# Designing a minibinder against bis(5'-nucleosyl)-tetraphosphatase [asymmetrical]

The target is bis(5'-nucleosyl)-tetraphosphatase [asymmetrical], possibly a single domain of it.

Target sequence: MMMEYSAGAVIYRKRNDELEYLIIQSIINRNWGFPKGHLENNETTEQAARREVFEEVGLKPTFDFNFIEKTVYALTERKSKTVTYYLAKFVKGQKVIVQEEEVLANKWVTLKEAKKYLTEHDKMRVLTAAQNYLIQ

Starting design, a 72-residue minibinder: QRFSRAFIARMARKVQRSPVLARKYQKYRAVASGGGSSEEEMEEVLAELDDEERIVERALFENGVLLAAPAQ

A model of the two together, with the target as the first chain:
Amino acid sequence: MMMEYSAGAVIYRKRNDELEYLIIQSIINRNWGFPKGHLENNETTEQAARREVFEEVGLKPTFDFNFIEKTVYALTERKSKTVTYYLAKFVKGQKVIVQEEEVLANKWVTLKEAKKYLTEHDKMRVLTAAQNYLIQ
Amino acid sequence: QRFSRAFIARMARKVQRSPVLARKYQKYRAVASGGGSSEEEMEEVLAELDDEERIVERALFENGVLLAAPAQ
């Protein structure tokens, strides 16, 4: 029995001594979140995260695979859906180039600003964990 | 038509590259076609798809995209 896996990343930068995070808006349902997608072929979650970040926002950030935050949704007793989020640092000189067929908008936000965009509860939990990891 | 041809093509490619997603969409499409599914079966299939996946599957169906059968 296969579990359903997706992977993505919280992408951050430091600007004027503040941590900012990249959020993207889905063209499909207009919700805000992080770049992510299903594992393809025989990818690991790390490979999928790197691929999805590049596909959706055009970035090759520096990944910190030691930060791992998961959202798990049990569909049935024997089926679950897991999204694994890694942390990745924006690389100076790179440019956000969204996949316009999937991404309606993108924005750099602080944790405080993110609350008005990330209306899904698990997204704010993931972002808060990322910031706590970064400031410790 | 809500979504562009490029969007449909991109989503079709994602489904081709994800056997899990392809199987979920095949199940949902079969249930939506009224092929003898009970209300209980329909509820189980719907629970496996999130909001985006339901929207995407309907767009693929409306645009005549065929879903590949799983390998045996």

Every structure and every binding effect described here is computed, not measured in a laboratory.

1. The first parent is the starting design, and this trial makes two mutations: valine in place of Phe7 and tyrosine in place of Glu53. The double mutant is expected to be a much weaker binder, so the parent stays. In the parent, Phe7 on helix 1 packs against the target's Ile27, Ile28 and Glu101, while Glu53 on helix 4 forms a salt bridge with the target's Lys81, despite lying near its Glu4. The model finds no reliable pose for the variant. Tyrosine cannot replace the negative charge facing Lys81, which may contribute, but the two mutations are not separated.

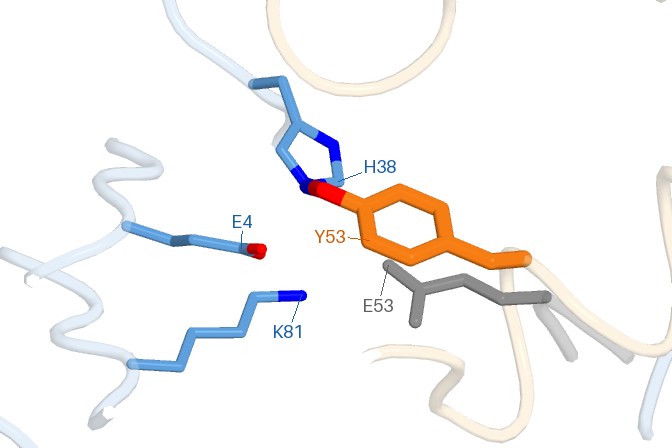
Tyrosine (orange) in place of the binder's Glu53 (gray), with the target's Glu4, His38 and Lys81 in blue. These views use one predicted model apiece and draw its polar contacts as dashes; a bond that most other predictions lack is treated as absent in the text.

2. Lysine in place of Arg10 is paired with tryptophan in place of Glu52. Predicted affinity is lower, and the parent is kept. Arg10, on helix 1, forms salt bridges with the target's Glu55 and Glu102 and also packs on Gln99. Glu52, on helix 4, hydrogen-bonds to the target's Ser26 and lies against Ile28 and Asn29. No trustworthy pose emerges for the pair. Lysine keeps the positive charge, so the large, rigid ring system of tryptophan may be the harder change to accommodate, though the trial cannot confirm it.

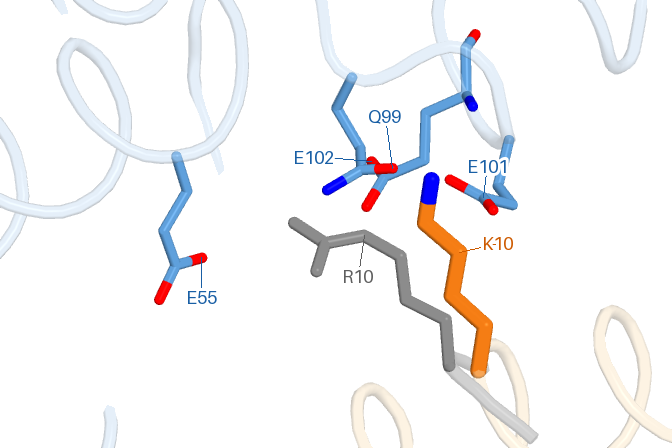
Lysine in place of Arg10, near the target's Glu55, Gln99, Glu101 and Glu102, with the variant laid onto the earlier design's pose.

3. The single mutation is glutamate in place of Asp51, at helix 4. Predicted affinity is essentially unchanged, and the parent remains. Asp51 hydrogen-bonds to the target's Asn29, and the modelled glutamate does the same. The two side chains share an acidic group and differ by only one carbon in length, which probably explains why the swap is neutral.

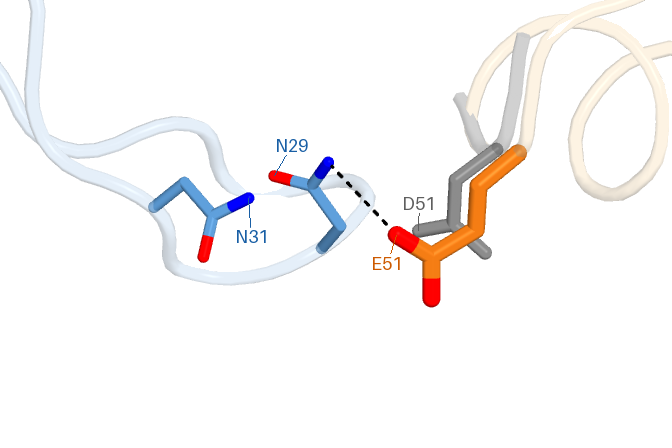
Glutamate in place of Asp51, with the target's Asn29 and Asn31.

4. Arginine replaces Glu52 on helix 4. The variant is expected to bind about as well as the parent, which is not replaced. The hydrogen bond to the target's Ser26 and the contact with Asn29 disappear; Arg52 still packs on Ile28 but sits near the like-charged Lys36. Elsewhere, the binder's Phe7 loses its contact with Ile27, and Lys14 exchanges its salt bridge with the target's Glu102 for ones with Glu40 and Glu55, while also coming near Arg51. The new salt bridges may offset what is lost at position 52.

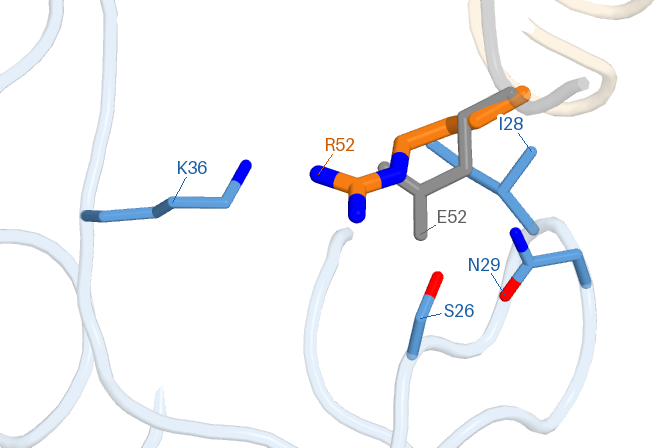
Arginine in place of Glu52, with the target's Ser26, Ile28, Asn29 and Lys36.

5. Arginine takes the place of Ala6 on helix 1. No real change in predicted affinity follows, and the parent carries on. Ala6 packs on the target's Glu101; Arg6 keeps that contact and adds a salt bridge to the same residue. Opposite charges make this a sensible pairing, yet it brings no predicted gain, and the contacts do not show why.

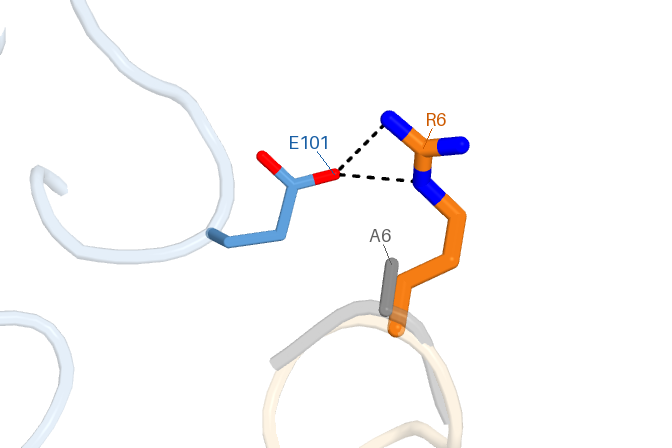
Arginine in place of Ala6, beside the target's Glu101.

6. Two phenylalanines change together: valine in place of Phe3 and tyrosine in place of Phe7. This variant is predicted to be a far weaker binder, and the parent stays. Phe3, in the loop before helix 1, packs on the target's Ile28; Phe7 covers Ile27, Ile28 and Glu101. The model offers no dependable pose for the replacements. Valine has much less surface than phenylalanine to set against Ile28, a likely part of the loss, but the share belonging to each mutation is unknown.

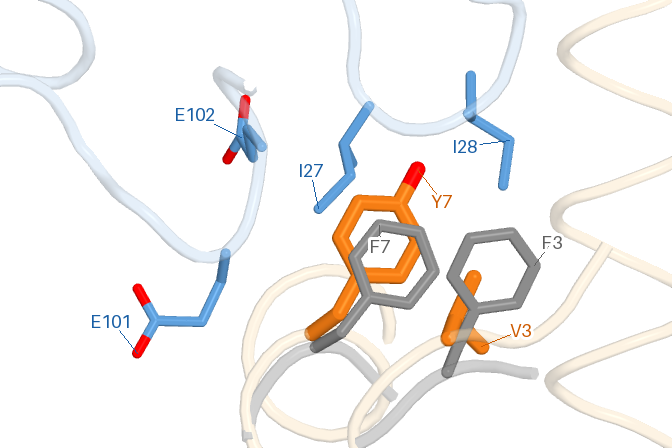
Tyrosine in place of Phe7 and valine in place of Phe3, with the target's Ile27, Ile28, Glu101 and Glu102.

7. Serine in place of Pro19, on helix 2, is the only mutation here. Predicted affinity is higher, and this variant becomes the new parent. Pro19 has no steady contact with the target. Ser19 hydrogen-bonds to the target's Asn41 through both its backbone and its side chain. At the same time, the binder's Glu52 gains a hydrogen bond to Asn29, and Lys27 no longer sits close to the like-charged Lys79. Serine's polar side chain can hydrogen-bond where proline's cannot, a plausible source of the gain.

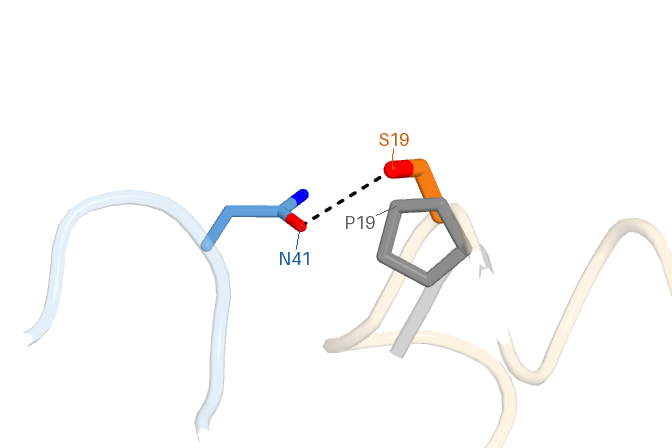
Serine in place of Pro19, next to the target's Asn41.

8. On the Ser19 parent, phenylalanine replaces Met11 on helix 1. The mutant is expected to be a weaker binder and is not carried forward. Both side chains pack on the target's Glu102, so the local contact hardly changes. Farther away, the binder's Glu52 loses its hydrogen bond to Asn29, and Lys27 again comes near Lys79. Phenylalanine's bulkier, rigid ring may fit less easily among these neighbors.

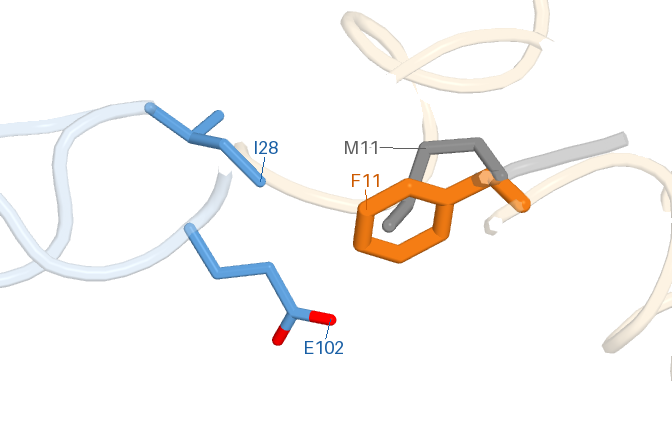
Phenylalanine in place of Met11, with the target's Ile28 and Glu102.

9. Arginine in place of Glu43 reverses a charge on helix 3. Predicted affinity stays level, and the parent is retained. Neither side chain has a steady contact with the target. Two contacts appear elsewhere: a hydrogen bond between the backbones of the binder's Arg17 and the target's Asn41, and packing of the binder's Glu44 on Thr76. The position's distance from the target fits the neutral result.

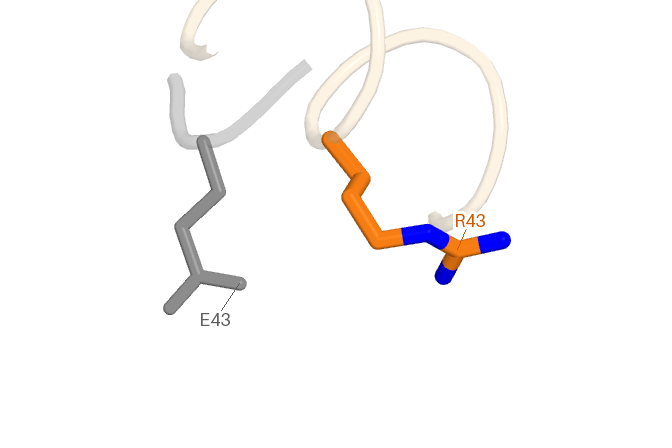
Arginine in place of Glu43, with the old binder laid onto the new pose; no target residue is near enough to be drawn.

10. Lysine in place of Glu48 joins glutamate in place of Asp50. The pair is expected to bind far more weakly, leaving the parent in place. Glu48, on helix 3, packs on the target's Lys79 and forms a salt bridge with it; Asp50, in the following loop, pairs with Lys81. No reliable pose is found for the variant. Lysine at position 48 would set positive charge against positive charge, a likely cause of trouble, whereas glutamate at 50 preserves the acid. Even so, the two effects are not isolated.

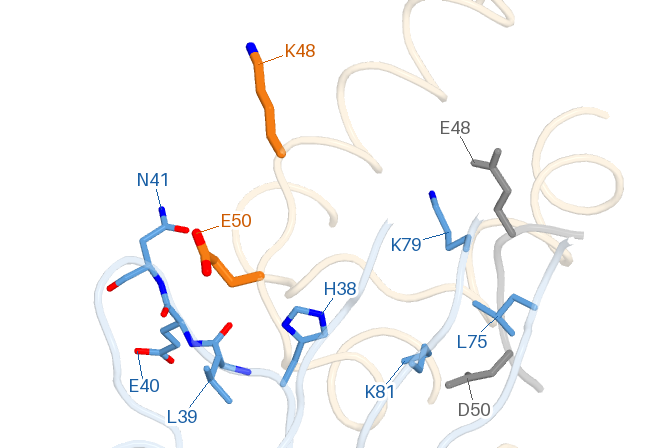
Lysine in place of Glu48 and glutamate in place of Asp50, laid onto the earlier design's pose, with the target's His38, Leu39, Glu40, Asn41, Leu75, Lys79 and Lys81.

11. Glycine replaces both Phe7 and Glu53. A much weaker binder is predicted, and the parent is unchanged. Phe7 packs on the target's Ile27 and Ile28, and Glu53 forms its salt bridge with Lys81. The model cannot place the glycine variant with confidence. Glycine has no side chain with which to supply either the packing or the charge, so both losses may matter.

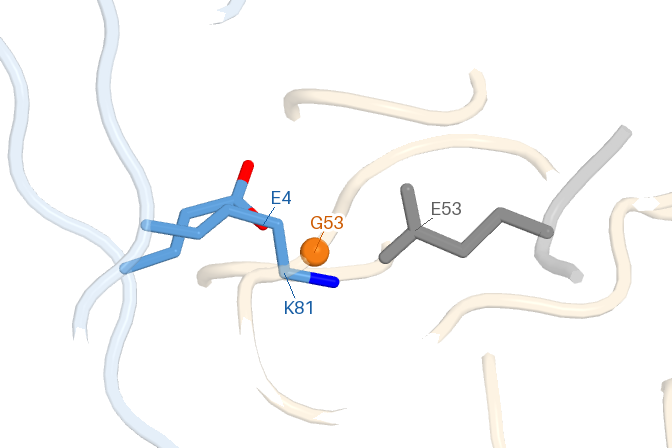
Glycine in place of Glu53, laid onto the earlier design's pose, with the target's Glu4 and Lys81.

12. Glutamine in place of Arg10 comes with tyrosine in place of Arg17, both on helix 1. Predicted affinity is much lower, and the parent stands. Arg10 forms salt bridges with the target's Glu55 and Glu102, and Arg17 packs on and pairs with Glu40. The variant has no convincing pose. Neither replacement carries the positive charge that made these salt bridges, which may underlie the loss, though its division between the two positions is unknown.

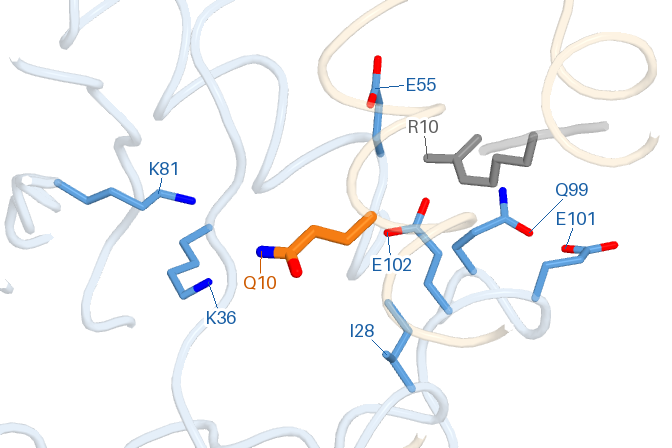
Glutamine in place of Arg10, laid onto the earlier design's pose, with the target's Ile28, Lys36, Glu55, Lys81, Gln99, Glu101 and Glu102.

13. Tyrosine in place of Arg10 is combined with histidine in place of Arg29. This double mutant is expected to be a stronger binder and becomes the parent. Tyr10 gives up both salt bridges but packs on the target's Gln99, Glu101 and Glu102 and hydrogen-bonds to Glu102. Position 29, on helix 2, has no steady target contact before or after. The binder's Met11 now reaches Ile28, while Ser19 loses its hydrogen bonds to Asn41. Tyrosine's aromatic ring and hydroxyl may compensate for the lost charge, but a contribution from His29 cannot be excluded.

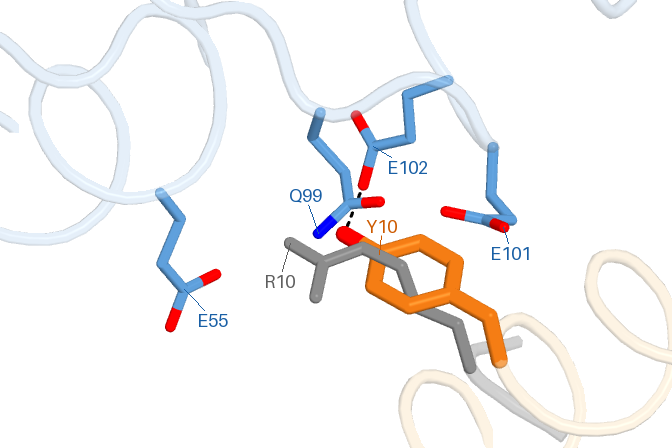
Tyrosine in place of Arg10, with the target's Glu55, Gln99, Glu101 and Glu102.

14. Glycine replaces Ala47 on helix 3. The computed affinity is about the same, so the parent continues. Both residues make only marginal contact with the target's Leu75 and Thr76. Removing a single methyl group from such a lightly used position would be expected to matter little.

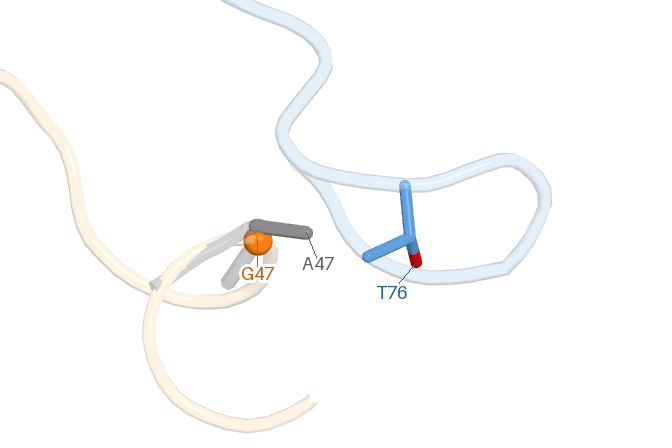
Glycine in place of Ala47, near the target's Thr76.

15. Phenylalanine in place of Arg17 is paired with aspartate in place of Leu21. The result is a much weaker predicted binder, and the parent remains. Arg17, on helix 1, forms salt bridges with the target's Glu40 and Glu55, although Arg51 is close by; Leu21, on helix 2, packs on His38. No dependable pose is obtained. Phenylalanine cannot form Arg17's salt bridges, which may account for part of the loss, but the effect of Asp21 is not separated from it.

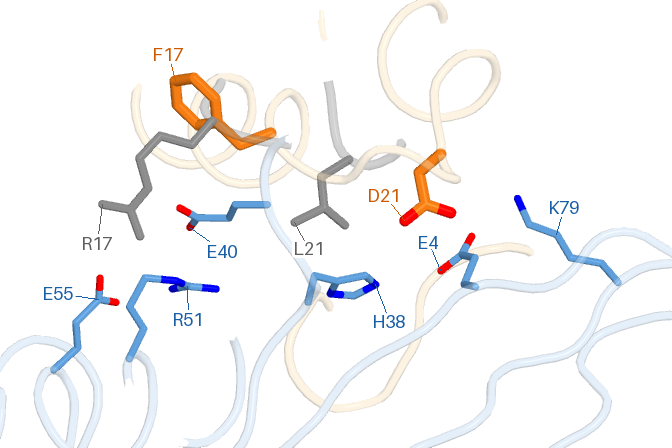
Phenylalanine in place of Arg17 and aspartate in place of Leu21, laid onto the earlier design's pose, with the target's Glu4, His38, Glu40, Arg51, Glu55 and Lys79.

16. Asparagine in place of Phe7 is combined with phenylalanine in place of Met11. Predicted affinity is higher, and the double mutant becomes the parent. Phe7's packing on the target's Ile27, Ile28 and Glu101 gives way to a hydrogen bond from the Asn7 side chain to the backbone of Glu101. Phe11 packs on Ile28, as does the binder's Phe3, while Ala6 and Lys14 lose their packing on Glu101 and Glu102. Asparagine is smaller than phenylalanine and may leave room for Phe11, but neither mutation can be credited alone.

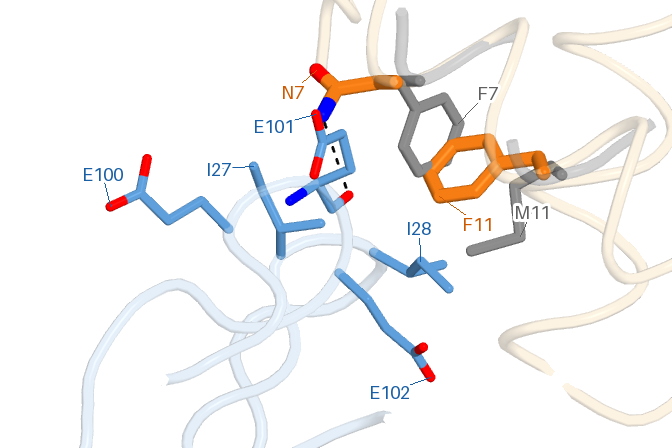
Asparagine in place of Phe7 and phenylalanine in place of Met11, with the target's Ile27, Ile28, Glu100, Glu101 and Glu102.

17. Phenylalanine in place of Leu21 accompanies glutamate in place of Asp51. The variant is expected to match the parent, which is kept. Phe21 packs on the target's His38 just as Leu21 does. Glu51 makes only slight contact with Asn29 and Asn31, without the hydrogen bond formed by Asp51. Both side chains at position 21 are hydrophobic, which may be enough to preserve that contact.

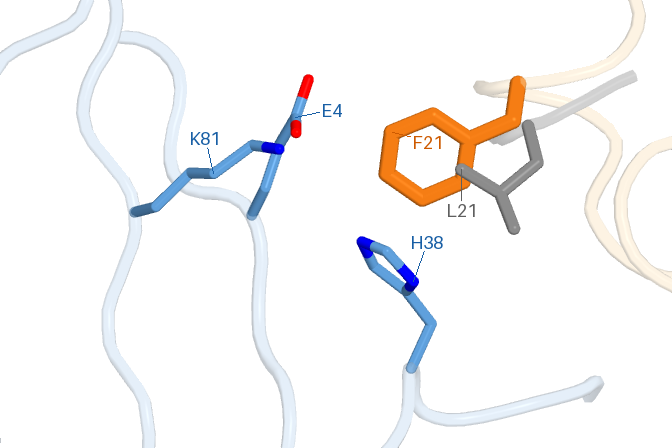
Phenylalanine in place of Leu21, with the target's Glu4, His38 and Lys81.

The overall best is therefore the parent from trial 16, carrying Asn7, Tyr10, Phe11, Ser19 and His29. It is predicted to bind much more strongly than the starting design.

Final design: QRFSRANIAYFARKVQRSSVLARKYQKYHAVASGGGSSEEEMEEVLAELDDEERIVERALFENGVLLAAPAQ

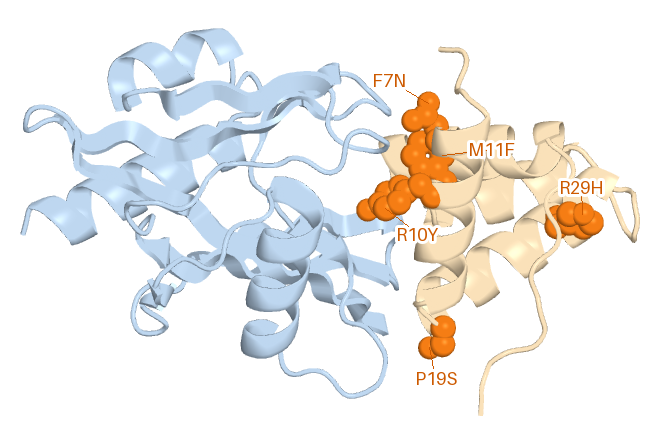
The whole final complex, with the target in pale blue, the binder in pale orange, and the side chains that differ from the start as orange spheres.

What this target wants, as far as the predictions show, is a hydrophobic patch surrounded by well-matched charges. The target's Ile28 favors nonpolar partners, supplied in the final design by Phe3, Phe11, Ile55 and Val56. Phe11 depends on its surroundings: it is unfavorable alone in an earlier parent, but part of a favorable pair with Asn7. At position 7, valine, tyrosine and glycine appear only in losing pairs.

Near the target's Gln99, Glu101 and Glu102, the predictions favor tyrosine at position 10, with the caveat that His29 arrives with it. Arginine suits position 17, facing Glu40 and Glu55; tyrosine and phenylalanine there both occur in losing pairs. Position 21 accepts leucine or phenylalanine against His38, while aspartate is part of a losing pair.

Acids at positions 48, 50 and 53 suit the target's Lys79 and Lys81. Placing lysine at 48, or removing the acid at 53, is best avoided, although each was tried only alongside another mutation. Position 51 tolerates aspartate or glutamate, and position 52 glutamate or arginine. Serine is favored over proline at 19, even though its modelled hydrogen bonds do not persist in later parents. Positions 6, 43 and 47 appear tolerant of the changes tried, leaving some freedom for other design needs.